Substitutions in a minibinder designed against a DUF3630 family protein

The target was a DUF3630 family protein from Colwelliaceae, or possibly one domain of it.

Target sequence: MTIAETLKISTVELVNQTSLQITFVKGWYQEDIPLLTSLVLSLLKDHYLIETIQGADREYTRFKWQGDYFMLNFECYSESCWIENETKANIPLLNLIKQYIETT

Starting binder sequence: NLLLFIEDGKIIIISPSGKIFIIPAQKINEIGQLEGEEAEELRELMREHPEEFKEFFREVRKQ

Structure prediction before any mutation:
């Protein structure tokens, strides 16, 4: 096993201007979500973490960044991860988040 | 018998009860955010067979 096989973002794609889809190089499990959350949010300098909500199938972390509010979502069965505005609105900051993730 | 396969660019899921779910393969990363009654049925099926679905999706993503 190499370090490159651990927690690393593989792709990021903005879908319908409302959902920033994120994939990781390695498969992950529900217990990995706290570490994956840290990985993703560490790329967003000066974010403010508000709360984490754990449901049966999904886990959500609400955070504030650049004056707006977002949800970082994980669904463990399909290994889905996405960021959306708190109201699911189309806002330009999602594309900026995409750029920040892509430059690291 | 749960059946998971890809055919003609589509993810095909057949539940043990015979229910069929078809998802375009390019939407694999959107599966977790699907909404509606059919999506809830799919999530329940995935919850019942978590390792089979994870292995299948991991293989699809390798392509």
């Amino acid at each position: 096993m190499t370090i490159a096989e651990t927690l690393k973002i593989s792709t990021v794609e903005l879908v319908n201007q409302t959902s920033l889809q994120i994939t990781f190089v390695k498969g992950w499990y529900q217990e990995d979500i706290p570490l994956l959350t840290s990985l993703v949010l560490s790329l967003l300098k000066d974010h403010y973490l508000i709360e984490t909500i754990q449901g049966a199938d999904r886990e959500y972390t609400r955070f504030k960044w650049q004056g707006d509010y977002f949800m970082l979502n994980f669904e463990c069965y399909s290994e889905s991860c996405w960021i959306e505005n708190e109201t699911k609105a189309n806002i330009p900051l999602l594309n900026l988040i995409k750029q920040y993730i892509e430059t690291t | 018998n749960l059946l998971l396969f890809i055919e003609d660019g589509k993810i095909i899921i057949i539940s043990p009860s015979g229910k069929i779910f078809i998802i375009p393969a390019q939407k694999i990363n959107e599966i977790g955010q699907l909404e509606g009654e059919e999506a809830e049925e799919l999530r329940e099926l995935m919850r019942e067979h978590p390792e089979e679905f994870k292995e299948f999706f991991r293989e699809v993503r390798k392509q």

All structures and binding effects described here were predicted by computation, and none was measured experimentally.

The first variant changed Q to D at position 33 and E to D at position 51, and was predicted to bind far worse than the starting design. No reliable binding arrangement emerged. Binder Q33, in the first helix, had hydrogen-bonded to target S19 and Q21 and rested against W82, whereas binder E51, in the third helix, had only grazed target Y29. A shorter, acidic side chain near target E84 was a plausible cause, although the substitutions were not tested separately.

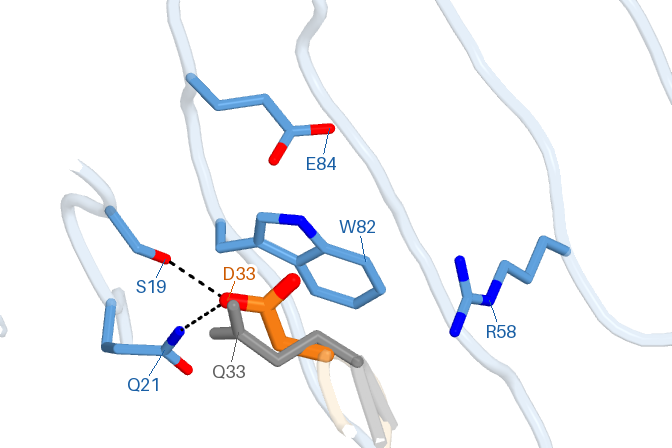
Q to D at binder position 33 near target S19, Q21, W82 and E84, with the old side chain in gray, the new one in orange and target residues in blue. Here and below, any dashes link polar atoms that lie close in one sampled model; the description keeps to bonds found in a majority of the models.

Changing N to Q at position 29 and G to Q at position 32 was predicted to destabilize the complex severely. In the starting design, binder N29 lay against target T23, and the backbone of G32 hydrogen-bonded to target R58, S78 and S80. The variant had no dependable pose, so it was unclear which substitution had disturbed this part of the first helix.

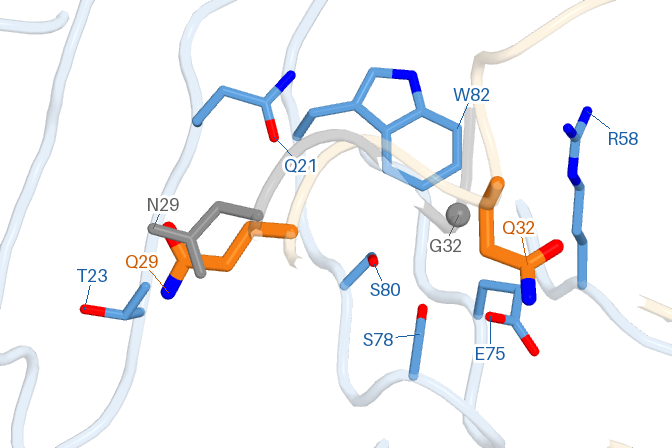
N to Q at position 29 and G to Q at position 32, laid onto the earlier design's pose, with target Q21, T23, R58, S78 and S80.

With G to Y at position 32, R to Y at position 43 and R to K at position 58, the modelled interaction was about as strong as before. Binder Y32 kept the backbone hydrogen bond to target R58, hydrogen-bonded to S19 and Q21, and lay against S19, S80 and W82, so glycine was not indispensable here. In the second helix, Y43 removed a positive charge near target R58, contacted D57 and Y77, and hydrogen-bonded to E75. Binder K58 kept the arginine's salt bridge to target E79. However, binder I31 left target S78, and Q33 exchanged its bonds to S19 and Q21 for one to N16. Gains and losses may have cancelled, and the starting design remained the running best.

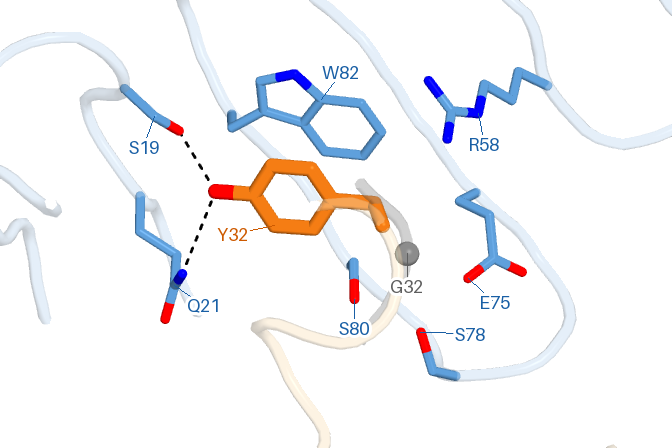
G to Y at binder position 32, with target S19, Q21, R58, S78, S80 and W82.

A single substitution, Q to R at position 33, was predicted to give tighter binding, and this variant became the running best. The arginine gave up the glutamine's hydrogen bonds but stayed against target W82, lay along S19 and formed a salt bridge with E84. Its length and positive charge probably suited this spot by reaching an acid with which glutamine had not paired.

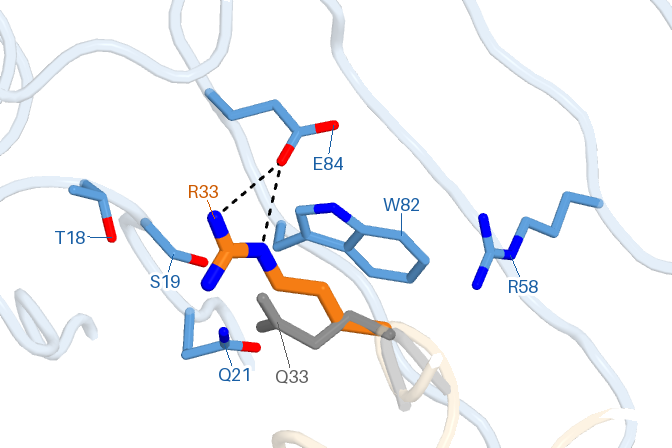
Q to R at binder position 33, with target S19, Q21, W82 and E84.

The modelled interaction became much weaker with I to T at position 31. Binder I31 had rested against target S78, and with threonine the binder could not be placed with confidence. Threonine is branched like isoleucine but smaller and polar, which suggested that nonpolar bulk helped to seat the first helix.

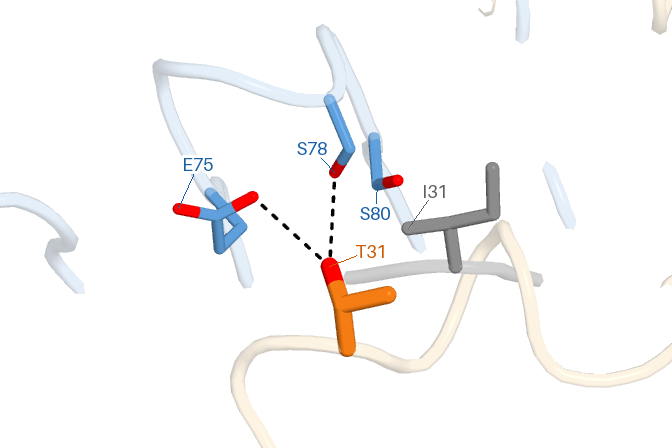
I to T at binder position 31, with target E75, S78 and S80.

Substituting K to A at position 54 was predicted to make binding far worse. From the third helix, the lysine had hydrogen-bonded to the backbone of target W28 and C76, lain against Y29 and formed a salt bridge with E79. Alanine has neither the reach nor the charge for these interactions, which may explain why no well-defined complex was obtained.

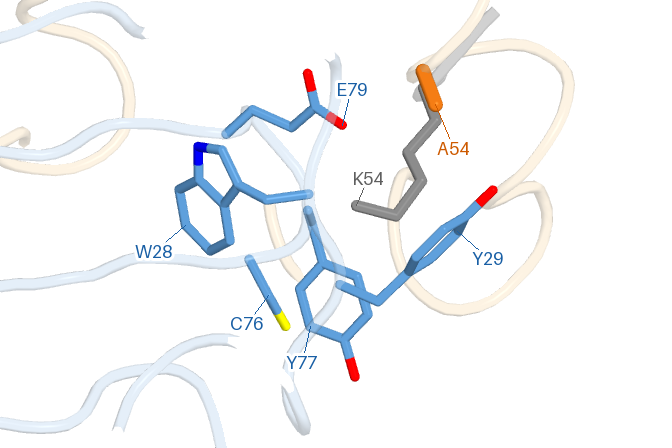
K to A at binder position 54, with target W28, Y29, C76 and E79.

The combination of E to Q at position 30 and K to R at position 54 was predicted to stabilize the complex, and both substitutions entered the running best. Binder Q30 rested against target V15 and Q21 just as the glutamate had. R54 kept the contact with target Y29 but not the lysine's hydrogen bonds or salt bridge, so those particular bonds were dispensable in this variant. The contacts did not explain the gain. Removing a negative charge opposite an acidic target surface may have helped, but neither substitution could be credited alone.

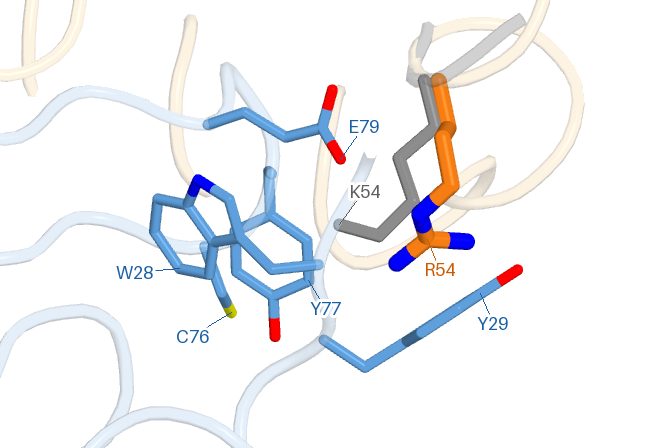
K to R at binder position 54, with target W28, Y29, C76 and E79.

A variant carrying I to V at position 28, R to K at position 33 and R to K at position 61 was predicted to bind more weakly than the running best. Binder position 28 stayed at the fringe of target S80. K33 still lay against target S19 and W82 but lacked the salt bridge to E84 and a hydrogen bond to S19 that R33 made in the running best. K61 kept a hydrogen bond to the backbone of target S78 but lost the salt bridge to E79, and the backbone of binder L34 no longer bonded to target R58. Lysine preserved the charge at both sites, but may have lacked the reach and broad hydrogen-bonding end of arginine.

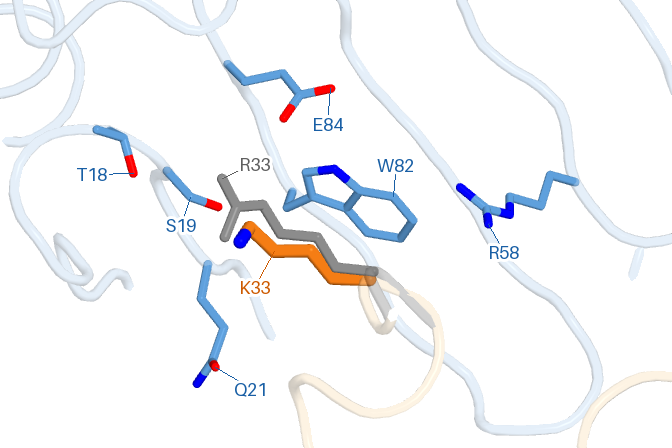
R to K at binder position 33, with target S19, R58, W82 and E84.

On its own, I to V at position 28 left predicted binding essentially unchanged and was not kept. The marginal contact with target S80 disappeared. Binder R43 gained a salt bridge to target D57, while those from binder R33 to target E84 and from binder E35 to target R58 were lost. The result pointed to the lysines as the likelier problem in the preceding variant, though it also showed that the E84 bridge could lapse at little net cost.

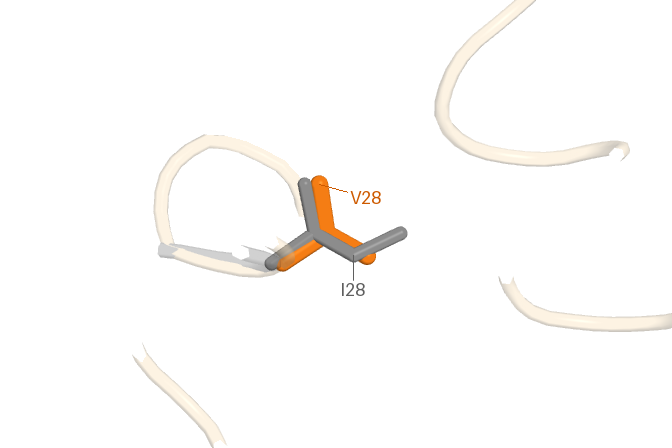
I to V at binder position 28, with no target residue close enough to be drawn.

Next came R to S at position 33, L to M at position 34 and F to V at position 53. This variant was predicted to bind better and became the running best. Binder S33 gave up the salt bridge to target E84 but hydrogen-bonded to Q21, bonded through its backbone to R58 and stayed against W82. In the adjoining loop, M34 kept the leucine's backbone bond to target R58. V53 just brushed target Y77, where phenylalanine had made no lasting contact, and binder M46 gained a contact with target S78. The helices may have settled into a better fit, although no substitution was isolated. Position 33 evidently did not require a positive charge.

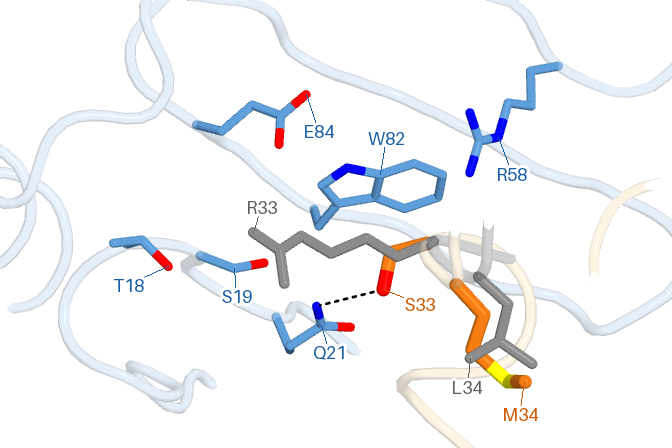
R to S at binder position 33 and L to M at position 34, with target S19, Q21, R58, W82 and E84.

With E to Q at position 40, the modelled interaction grew stronger, and the substitution was carried forward. Neither residue made a persistent contact with the target from this site in the second helix, so direct contacts did not account for the result. Binder E40 had been close to target D57 in an earlier running best, and removing its charge may have eased a longer-range repulsion.

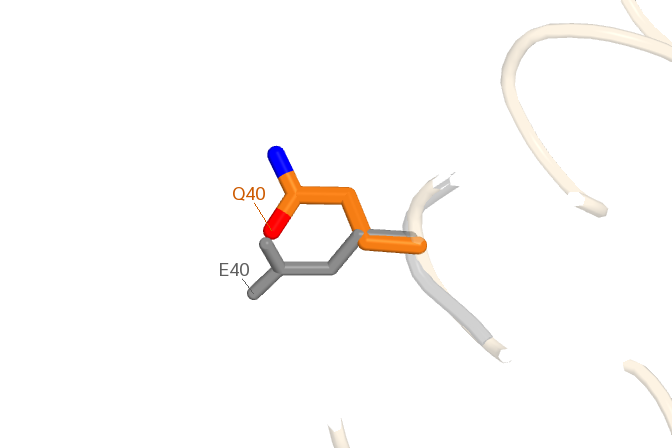
E to Q at binder position 40, with no target residue near enough to be shown.

Together, S to G at position 33, P to H at position 50 and R to K at position 58 were predicted to destabilize the complex greatly, and the binder had no reliable pose. Binder S33 had engaged target Q21 and W82, P50 had rested against Y77, and binder R58 had contacted G27, W28, Y29 and E79. Glycine removes a side chain and loosens a helix, while histidine lacks the rigidity of proline. Either might have mattered, especially as the lysine had been tolerated in an earlier combination.

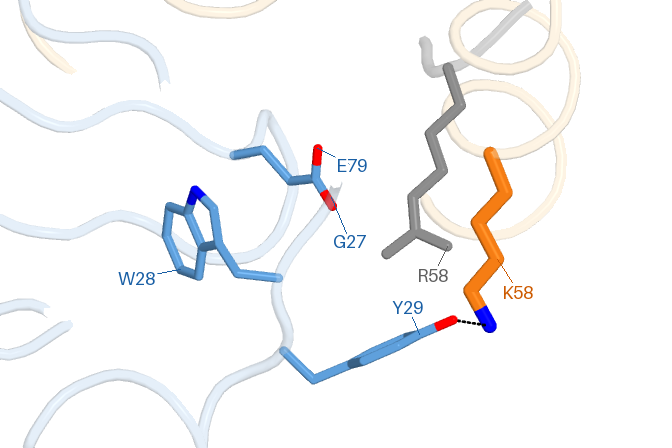
R to K at binder position 58, with target G27, W28, Y29 and E79.

Predicted binding was much weaker with I to L at position 28 and R to E at position 43. Binder L28 lost the faint contact with target S80. Binder R43 had formed a salt bridge with target D57 while lying near the like charge of target R58. Glutamate reversed this arrangement, pairing with R58 and approaching D57. Binder M34 and E35 also lost their bonds to target R58, and M46 left S78. The glutamate may have drawn that arginine away from the binder loop, but a contribution from the leucine could not be excluded.

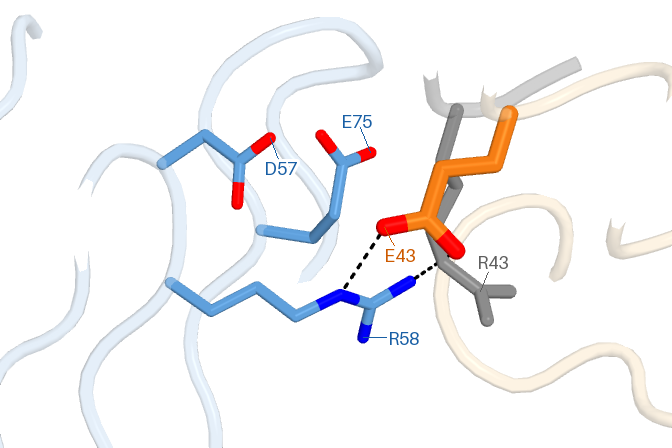
R to E at binder position 43, with target D57, R58 and E75.

The substitution I to R at position 31 was predicted to make binding far worse. A long, charged side chain replaced the isoleucine beside target S78, and no trustworthy pose resulted. Since smaller, polar threonine had fared similarly, this site appeared to favor a compact hydrophobic residue.

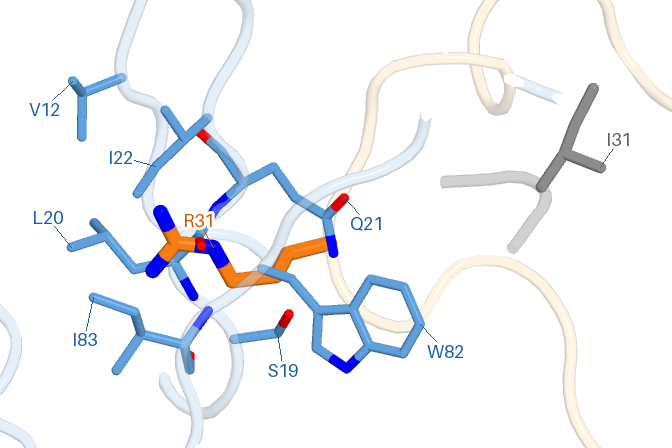
I to R at binder position 31, laid onto the earlier design's pose, with target S19, L20, Q21, I22 and W82.

For Q to N at position 26, S to E at position 33 and M to F at position 46, the prediction was a strongly destabilized complex, with no settled placement of the binder. Binder Q26 had made no lasting target contact, whereas S33 had engaged target Q21 and W82, and M46 had lain against Y77 and S78. Glutamate might have been repelled by target E84, as suspected for aspartate, and a rigid phenylalanine might not have fitted where flexible methionine did. These possibilities were not separated.

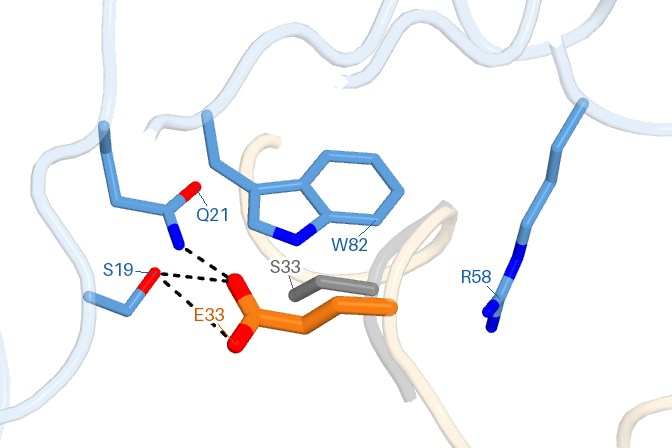
S to E at binder position 33, with target S19, Q21, R58 and W82.

Changing V to D at position 53 made the modelled interaction far weaker. The valine had only brushed target Y77, and aspartate made no persistent contact. Further away, binder G32, M34 and E35 all lost their bonds to target R58. Because phenylalanine and valine had both been accommodated with little target contact, position 53 probably supported the binder's own hydrophobic packing, which a charge would disturb.

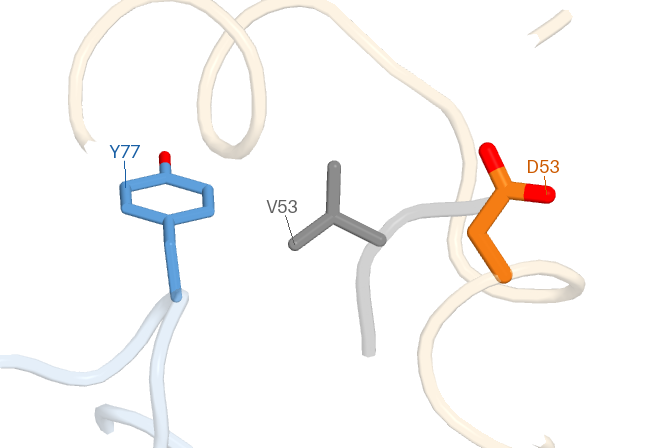
V to D at binder position 53, with target Y77.

Tested alone, R to K at position 58 was predicted to bind about as well as the running best, which was retained. The lysine held none of the arginine's contacts with target G27, W28, Y29 and E79. The first helix also changed its contacts: binder N29 gained hydrogen bonds to target E79 and S80, and I31 to S80, while G32 lost those to target R58 and S78, and Q30 left V15. This rearrangement may have compensated. It also argued against the lysine being the sole cause of the loss seen when it accompanied G33 and H50.

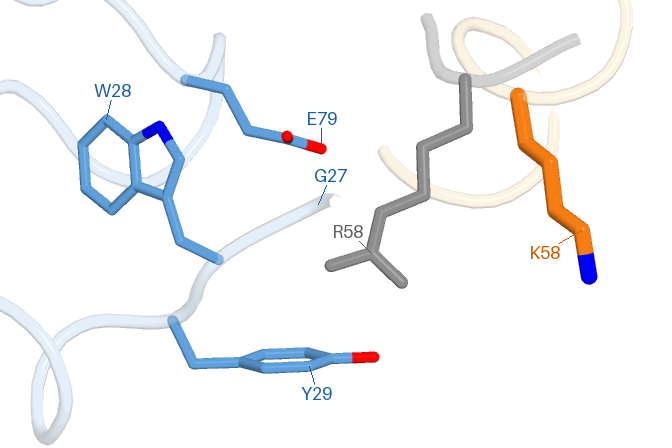
R to K at binder position 58, beside target G27, W28, Y29 and E79.

A variant with N to D at position 29, R to Q at position 47 and R to F at position 54 was predicted to bind much more weakly, and its pose was unresolved. Binder N29 had rested against target T23, R47 had paired with D57 and lain against Y77, and R54 had contacted Y29. Adding an acid while removing positive charges probably suited the acidic target surface poorly, though the individual effects were unknown.

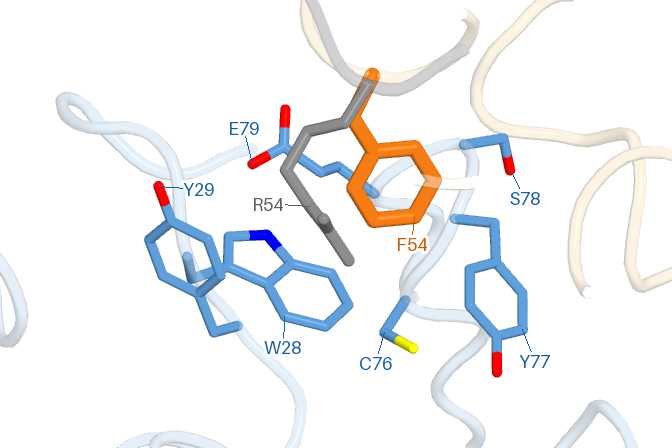
R to F at binder position 54, laid onto the earlier design's pose, with target W28, Y29, C76, Y77 and E79.

The best design overall was the running best established by E to Q at position 40. It also carried E to Q at position 30, Q to S at position 33 (by way of R), L to M at position 34, F to V at position 53 and K to R at position 54. It was predicted to bind far better than the starting design, and its interface was modelled with confidence.

Final binder sequence: NLLLFIEDGKIIIISPSGKIFIIPAQKINQIGSMEGEEAQELRELMREHPEEVREFFREVRKQ

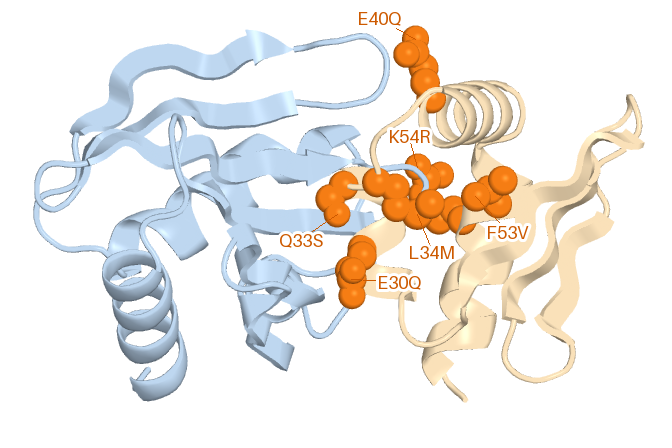
The whole final complex, with the target in pale blue, the binder in pale orange and side chains that differ from the start as orange spheres.

For this target, the predictions favored a first helix lying closely against the strands, with binder N29 on target T23, a neutral Q30 on V15 and Q21, and a compact hydrophobic residue at position 31 beside S78. The backbone at binder positions 32 and 34, together with E35, held target R58, and G32 also bonded to S78 and S80. Position 33 was best served by a side chain that contacted target W82 and had a polar partner, as serine did with Q21 or arginine with E84. Binder M46, R47 and P50 gathered around target Y77, and F57 lay against S78.

The predictions also favored long, basic side chains facing the target's acidic and aromatic residues: binder R43 and R47 at D57, R or K at position 54 against Y29, and R61 and R58 at E79, although lysine was tolerated at position 58. Away from direct contact, they favored a hydrophobic residue at position 53 and glutamine over glutamate at position 40. The clearest substitutions to avoid were threonine or arginine at position 31, aspartate at position 53 and alanine at position 54. Acids at positions 29, 33 and 43 were also associated with much weaker predicted binding, but only in combination with other substitutions.